# Substitutions in a minibinder against thiopurine S-methyltransferase

The target was thiopurine S-methyltransferase from Gammaproteobacteria.

Target sequence: MDAQFWHDRWLANQIGFHQSDVNNYLQQYSAQWQLEKGQVIFVPLCGKSLDMLWLLDQGYRVIGIELSAIAVESFFVENKLIPTIRHEGHFTRWMLDELEIWCGDFFDLDPELLPTVHAVYDRAALIALPPEMRPRYQQHLARFLTQGAKELLITLDYPQSLISGPPFAVAEKEVLTLCETQFTVESLSRIELACDNGKFRQAGVQQWTEQVFLLTRL

Starting binder sequence: LRRYNLTEAEVRAEVSRLEGIVSEVEASGILTEKQLDQLFGPILHVKVVLAQMDLSQDTIDRIETLIERFMKQLVANGLEEYLVHFAN

Co-folded model of the target and the binder:
Amino acid sequence: MDAQFWHDRWLANQIGFHQSDVNNYLQQYSAQWQLEKGQVIFVPLCGKSLDMLWLLDQGYRVIGIELSAIAVESFFVENKLIPTIRHEGHFTRWMLDELEIWCGDFFDLDPELLPTVHAVYDRAALIALPPEMRPRYQQHLARFLTQGAKELLITLDYPQSLISGPPFAVAEKEVLTLCETQFTVESLSRIELACDNGKFRQAGVQQWTEQVFLLTRL
Amino acid sequence: LRRYNLTEAEVRAEVSRLEGIVSEVEASGILTEKQLDQLFGPILHVKVVLAQMDLSQDTIDRIETLIERFMKQLVANGLEEYLVHFAN
């Protein structure tokens, strides 16, 4: 199965509504990975993200990891995809052509079980974690990348005292601290926006900052 | 349709095959690693098919029963960690 199959599937999700749920920063900045078609993008804590379909449409191989079996099944069911499924230790592997989703705990995943990962897409993963988990998460994630490989990281910042996450506020200073020994950090975009989320607005968050980083594995 | 690769007749044939293996496990009381490999992926596959295909009620009932039977064998063999994949 090739890019045309994933392109047709991606179009089918666009027809009959509405708008794409694909992240605009991904579309804008994925070229910064400087990857060739067929290279592997790792998507940690991927949920049922439509960003994976977009990545497949660009011609990449995609490997996701997600703890929730319900989320993994919902991804395939909602997108009308029929995977091959195998158990492997504490994981199930859900496979269809250039897509593979590991269902299980990211912290139990051994990088040696995966082919070479050429880049990471982190959206809604780091900012989903409470502060005490983030150092372990980023250290574990770094094990999946060789020197020079890149991660695209999207974060949110707002006054954390106003509302508990998730999504949590992860400021640039914290990104620098989390990455200091294993990655270089380049800020690609920093945009302050009026908060349009009702729950956050009701808690007093009137504005928040979305930021995009390019991380390069040392 | 090519994207599903299956007709209801093919689904029913696969269900019959899986029912046979589950019956062997039920009779022996032991779920071997080989049998787990033969059942796990294919049963989860037909669960995904159930959620996507327009199937007769008889086929739906058989798949749901097959899933329940397999879940009982997972429990009986100390494999409760896998139930999350099969419970709704």

All structures, and the effect of every substitution, were computationally predicted rather than measured.

## Thr65→Ser

The starting binder served as the first template. Its Thr65, in helix 3, had no consistent contact with the target and was replaced by serine. Predicted affinity was essentially unchanged, and the template was kept. Ser65 made no stable contact either, so the lost methyl group probably had no role at the interface.

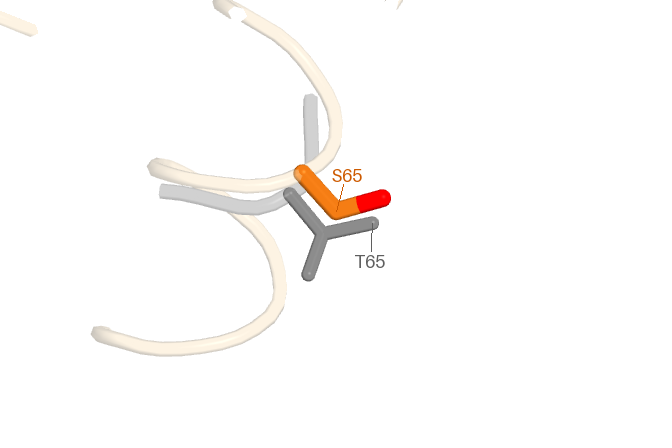
Binder Thr65→Ser, with the old side chain in gray and the new one in orange; target residues, blue in the close-ups, were too distant to be drawn here. The close-ups each come from a single predicted structure, whose polar contacts are dashed; some don't hold up in repeat predictions, and the text doesn't count them.

## Gln52→Val

Binder Gln52, in helix 2, lay against target Val77 and Lys80 and hydrogen-bonded to the backbone of target Leu81. With valine in its place, predicted affinity rose sharply, and this design became the template.

Val52 gave up the hydrogen bond but kept both packing partners and added target Ile82. Binder Leu6 also gained contact with target Ile82, and binder Val48 with target Pro83. Meanwhile, binder Leu44 parted from target Trp94, and binder Tyr82 lost its hydrogen bond to the backbone of target Gly89. A compact nonpolar side chain probably suited the aliphatic surface around position 52 better than an amide, which is costly to remove from water.

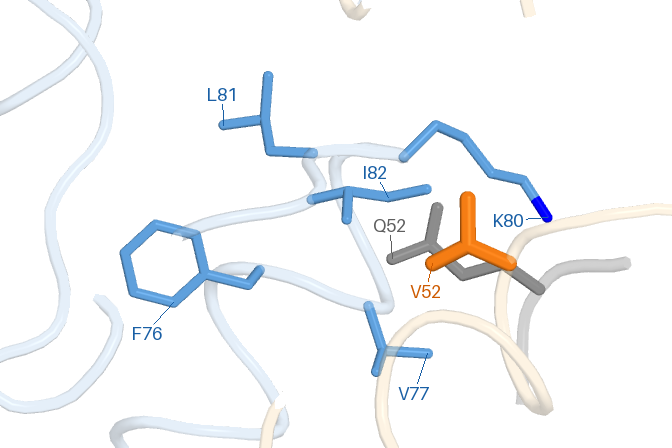
Binder Gln52→Val, with target Phe76, Val77, Lys80, Leu81 and Ile82.

## Phe40→Ser

Serine replaced binder Phe40, a helix 2 residue that rested on target His87 and Thr92. The substitution was predicted to diminish binding greatly and was not retained. Ser40 only grazed His87, and binder Leu6 lost its contact with target Ile82. Serine was probably too small and polar to cover the surface that the phenyl ring had buried.

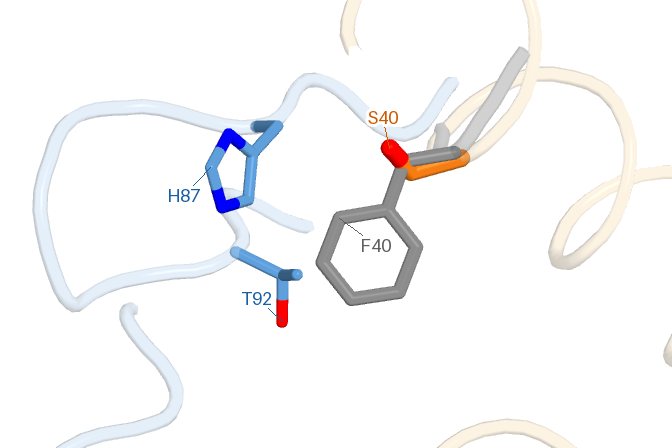
Binder Phe40→Ser, with target His87 and Thr92.

## Val48→Met

Binder Val48, which sat against target Pro83 and Trp94 from helix 2, was changed to methionine. Predicted affinity fell steeply, so the template kept valine.

Met48 still touched both residues and also reached target Glu73 and Phe76, while binder Tyr4 formed a hydrogen bond to target Arg9. However, binder Val52 separated from target Val77, and binder Leu6 from target Ile82. The longer side chain may have made its additional contacts at the expense of the fit around it.

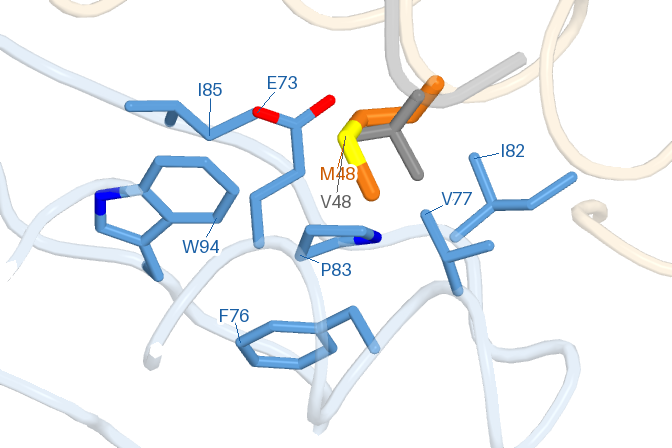
Binder Val48→Met, with target residues including Glu73, Phe76, Pro83 and Trp94.

## Pro42→Lys

The next design put lysine in place of binder Pro42, a helix 2 residue in marginal contact with target Ile85. Predicted affinity held about level, and the template was unaltered. Lys42 had the same faint contact with Ile85. Although proline often strains a helix, removing it brought no evident benefit at this peripheral position.

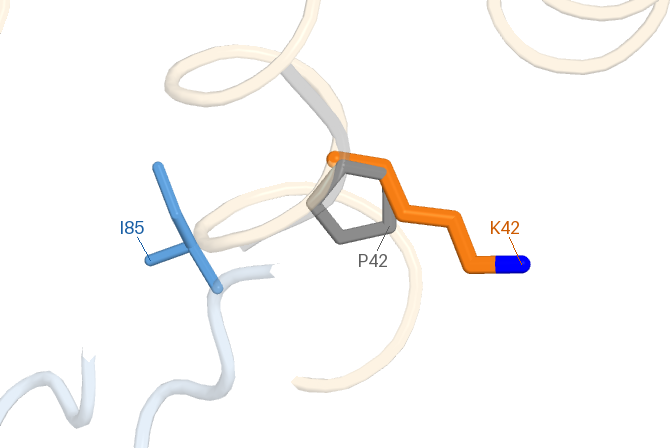
Binder Pro42→Lys, beside target Ile85.

## Val48→Trp

Tryptophan was substituted for binder Val48, whose partners in the template were target Pro83 and Trp94. This was expected to reduce affinity severely, and the design was set aside. The binder could not be placed on the target with confidence, so no new contacts could be assigned. As with methionine, the likely difficulty was excess bulk in a space that accommodated valine.

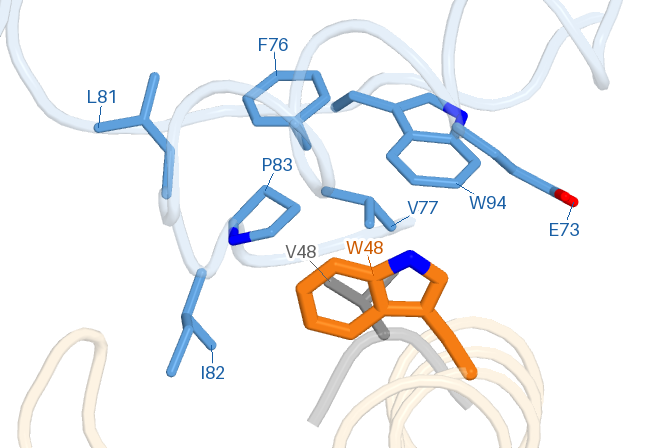
Binder Val48→Trp, with target residues including Phe76, Val77, Pro83 and Trp94.

## Arg3→Lys

Binder Arg3, in the N-terminal loop, brushed target Phe5 and Arg9 and was exchanged for lysine. Predicted affinity fell by a wide margin, and arginine was retained. Lys3 preserved the positive charge and a light contact with Phe5, but no longer reached Arg9. These small differences did not explain so large an effect.

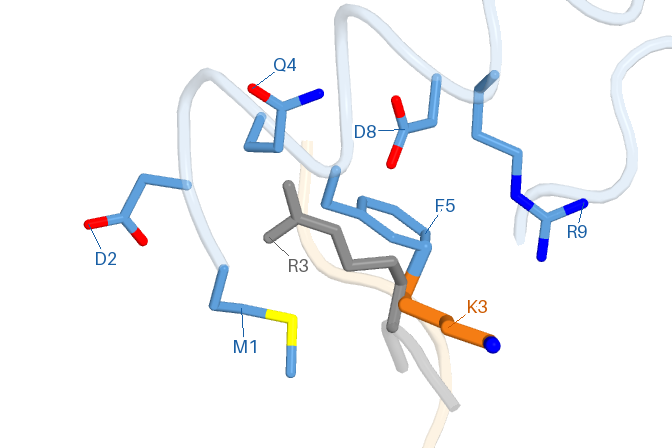
Binder Arg3→Lys, with target Met1, Asp2, Gln4, Phe5, Asp8 and Arg9.

## Val48→Ala

In this design, binder Val48 was shortened to alanine where it met target Pro83 and Trp94. The change was predicted to diminish binding drastically and was not carried forward. No reliable binding orientation emerged. Alanine presumably left part of the hydrophobic site unfilled. Taken with methionine and tryptophan, this result suggested that the position required a particular size and shape as well as nonpolar character.

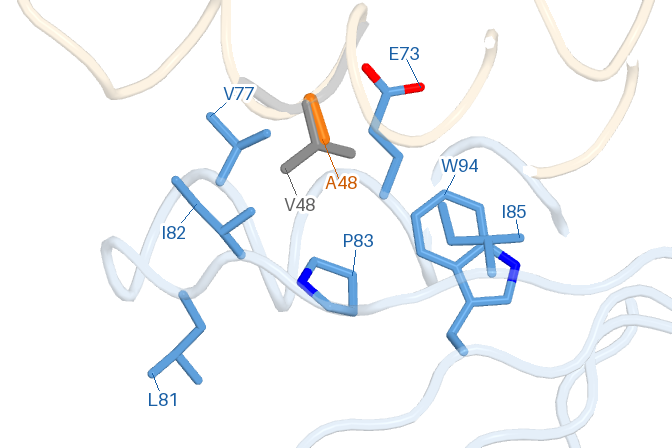
Binder Val48→Ala, overlaid on the template's pose, with target residues including Val77, Pro83, Ile85 and Trp94.

## Lys47→Asp

Binder Lys47, in helix 2, formed a salt bridge with target Glu73. Replacing it with aspartate was expected to reduce affinity substantially, and the template stood. The modelled complex was too uncertain for its contacts to be read. Reversing the charge would remove the attraction to Glu73 and could set two carboxylates against each other, a plausible cause of the decline.

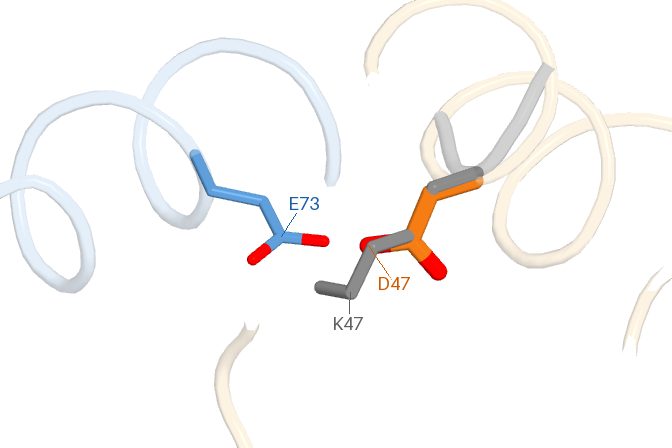
Binder Lys47→Asp, beside target Glu73.

## Val52→Asn

Asparagine replaced binder Val52, which contacted target Val77, Lys80 and Ile82. Predicted affinity fell sharply, and valine remained in the template.

Asn52 kept only a glancing contact with Val77. Binder Leu6 and Val49 both came away from target Ile82, and binder Val48 from target Pro83, although binder Tyr82 gained packing and a hydrogen bond with target His87. Both amides examined at position 52 had now fared far worse than valine, consistent with a preference for a nonpolar side chain that also supported neighboring contacts.

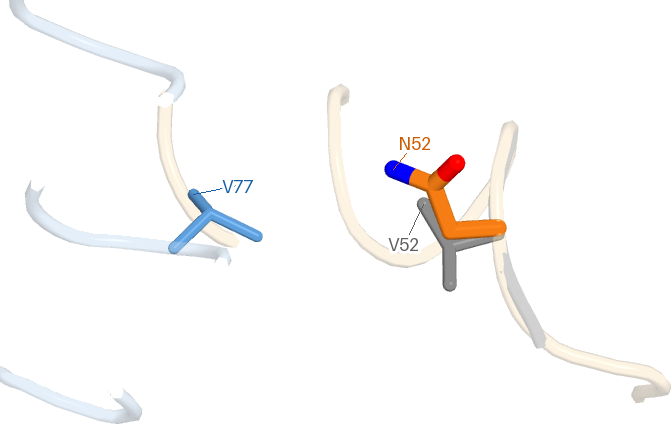
Binder Val52→Asn, with the template overlaid on the new pose beside target Val77.

## Val49→Tyr

Binder Val49, a helix 2 residue lying against target Ile82, was changed to tyrosine. The substitution was predicted to diminish binding strongly and was discarded. The prediction gave no dependable placement of the binder. The large phenol ring may not have fitted beside Ile82, although one variant could not distinguish the effects of size and polarity.

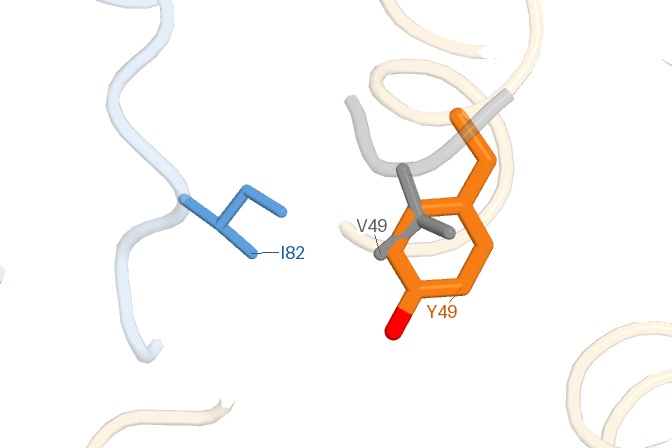
Binder Val49→Tyr, beside target Ile82.

## Ala51→Lys

Lysine was introduced at binder Ala51, which touched target Val77 from helix 2. The substitution was expected to enhance affinity, and the design became the new template, carrying both Val52 and Lys51.

Lys51 maintained the Val77 contact, lay along target Glu73 and formed a salt bridge with it. Lysine probably suited this boundary between nonpolar and acidic surface because its methylene chain could pack while its amino group paired with the carboxylate.

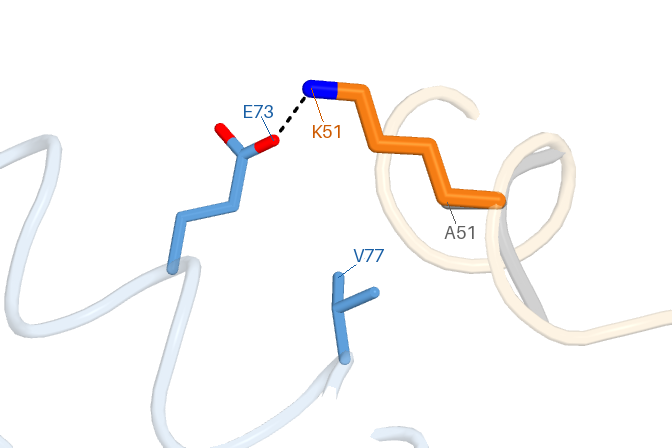
Binder Ala51→Lys, with target Glu73 and Val77.

## Leu1→Asn

Binder Leu1, at the tip of the N-terminal loop, had no persistent target contact and was replaced by asparagine. No appreciable change in binding was predicted, and leucine was kept. Asn1 likewise found no lasting partner, suggesting that this terminal side chain contributed little to recognition.

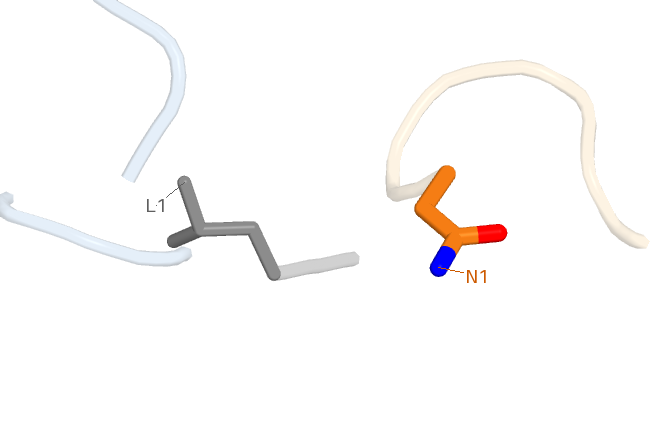
Binder Leu1→Asn, with the template overlaid on the new pose and no target residue near enough to be drawn.

## Phe40→Ser in the Lys51 template

Serine was again substituted for binder Phe40, which still rested on target His87 and Thr92. Predicted affinity fell, though less steeply than in the earlier template, and the change was not adopted.

This time Ser40 stayed against His87 while losing Thr92, and binder Leu44 picked up a contact with that threonine. This partial compensation, or the added salt bridge from binder Lys51, may have softened the loss. In both backgrounds, serine appeared too small for the site.

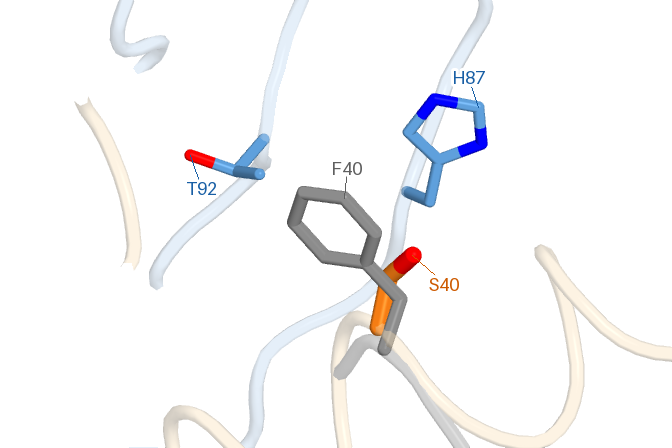
Binder Phe40→Ser in the Lys51 template, with target His87 and Thr92.

## Leu44→Trp

Binder Leu44, in helix 2, contacted target Ile85 in the template. When it was enlarged to tryptophan, predicted affinity fell markedly, and leucine was retained.

Trp44 touched target Glu73, Val77, Pro83, Ile85 and Trp94, but the binder sat differently on the target. The indole probably could not be accommodated in the original arrangement, so its broader contacts may have come from displacing the helix from a more favorable position.

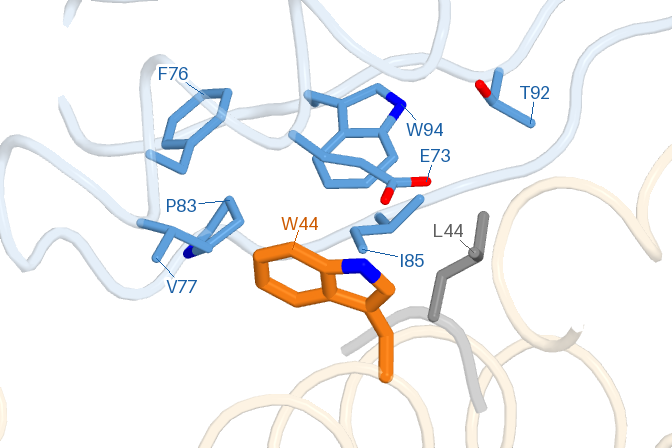
Binder Leu44→Trp, with target residues including Glu73, Val77, Pro83, Ile85 and Trp94.

## Phe40→Leu

Leucine replaced binder Phe40 at its contact with target His87 and Thr92. This substitution was predicted to boost binding and was incorporated into the template.

Leu40 preserved both contacts. Binder Asp37 and Tyr82 each gained a hydrogen bond to target His87, and binder His85 settled against target Thr92, while binder Arg3 lost its packing with target Phe5. An aromatic ring thus seemed unnecessary. Leucine probably supplied the nonpolar bulk that serine lacked while leaving its neighbors more room than phenylalanine had.

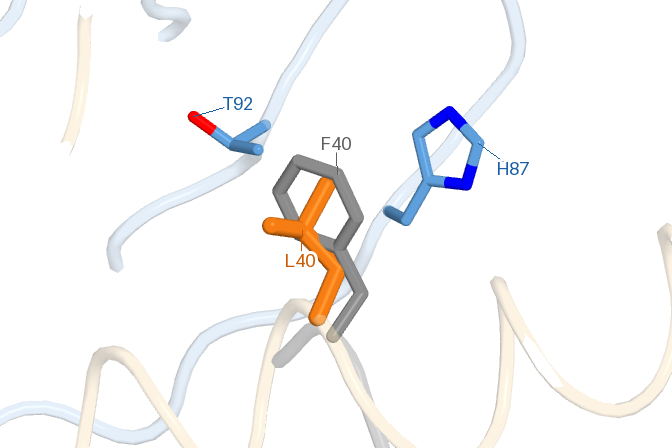
Binder Phe40→Leu, with target His87 and Thr92.

## Phe40→Leu, Ala51→Lys and Gln52→Val combined

The best design carried these three substitutions. Its predicted affinity was far above that of the starting binder, and its interface was modelled with confidence.

Final binder sequence: LRRYNLTEAEVRAEVSRLEGIVSEVEASGILTEKQLDQLLGPILHVKVVLKVMDLSQDTIDRIETLIERFMKQLVANGLEEYLVHFAN

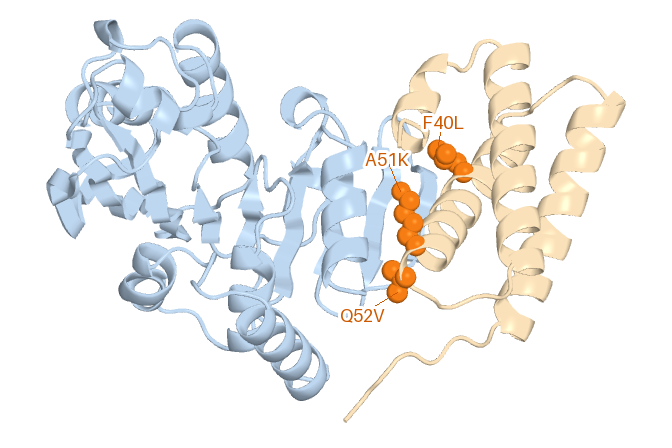
The final complex, with the target in pale blue, the binder in pale orange and the substituted binder side chains Leu40, Lys51 and Val52 as orange spheres.

Overall, the predictions favored a binder whose helix 2 presented aliphatic side chains of moderate size. In the final complex, binder Leu40 covered target His87 and Thr92, binder Leu44 met target Ile85 and Trp94, and binder Val48 fitted against target Pro83 and Trp94. Binder Val52 lay on target Val77, Lys80 and Ile82, with binder Val49 and Met53 also contacting that isoleucine.

Around this core, the predictions favored positive charge at binder positions 47 and 51, where both lysines paired with target Glu73. Other modelled contacts were not tested by substitution. Binder Leu36, Asp37 and Tyr82 engaged target His87, and binder His45 hydrogen-bonded to the backbone of target Pro83. Binder His85 touched target Ala69 and Thr92, and binder Asn88 reached target Ile70 and Glu73.

Within the binder, the predictions disfavored large aromatic residues at positions 44, 48 and 49, either lengthening or shortening Val48, serine at 40, amides at 52 and negative charge at 47. They also preferred arginine to lysine at position 3, for no clear structural reason, and were indifferent to the substitutions made at 1, 42 and 65. Predicted binding to this target was best served by closely fitting leucines and valines, with lysines facing its Glu73.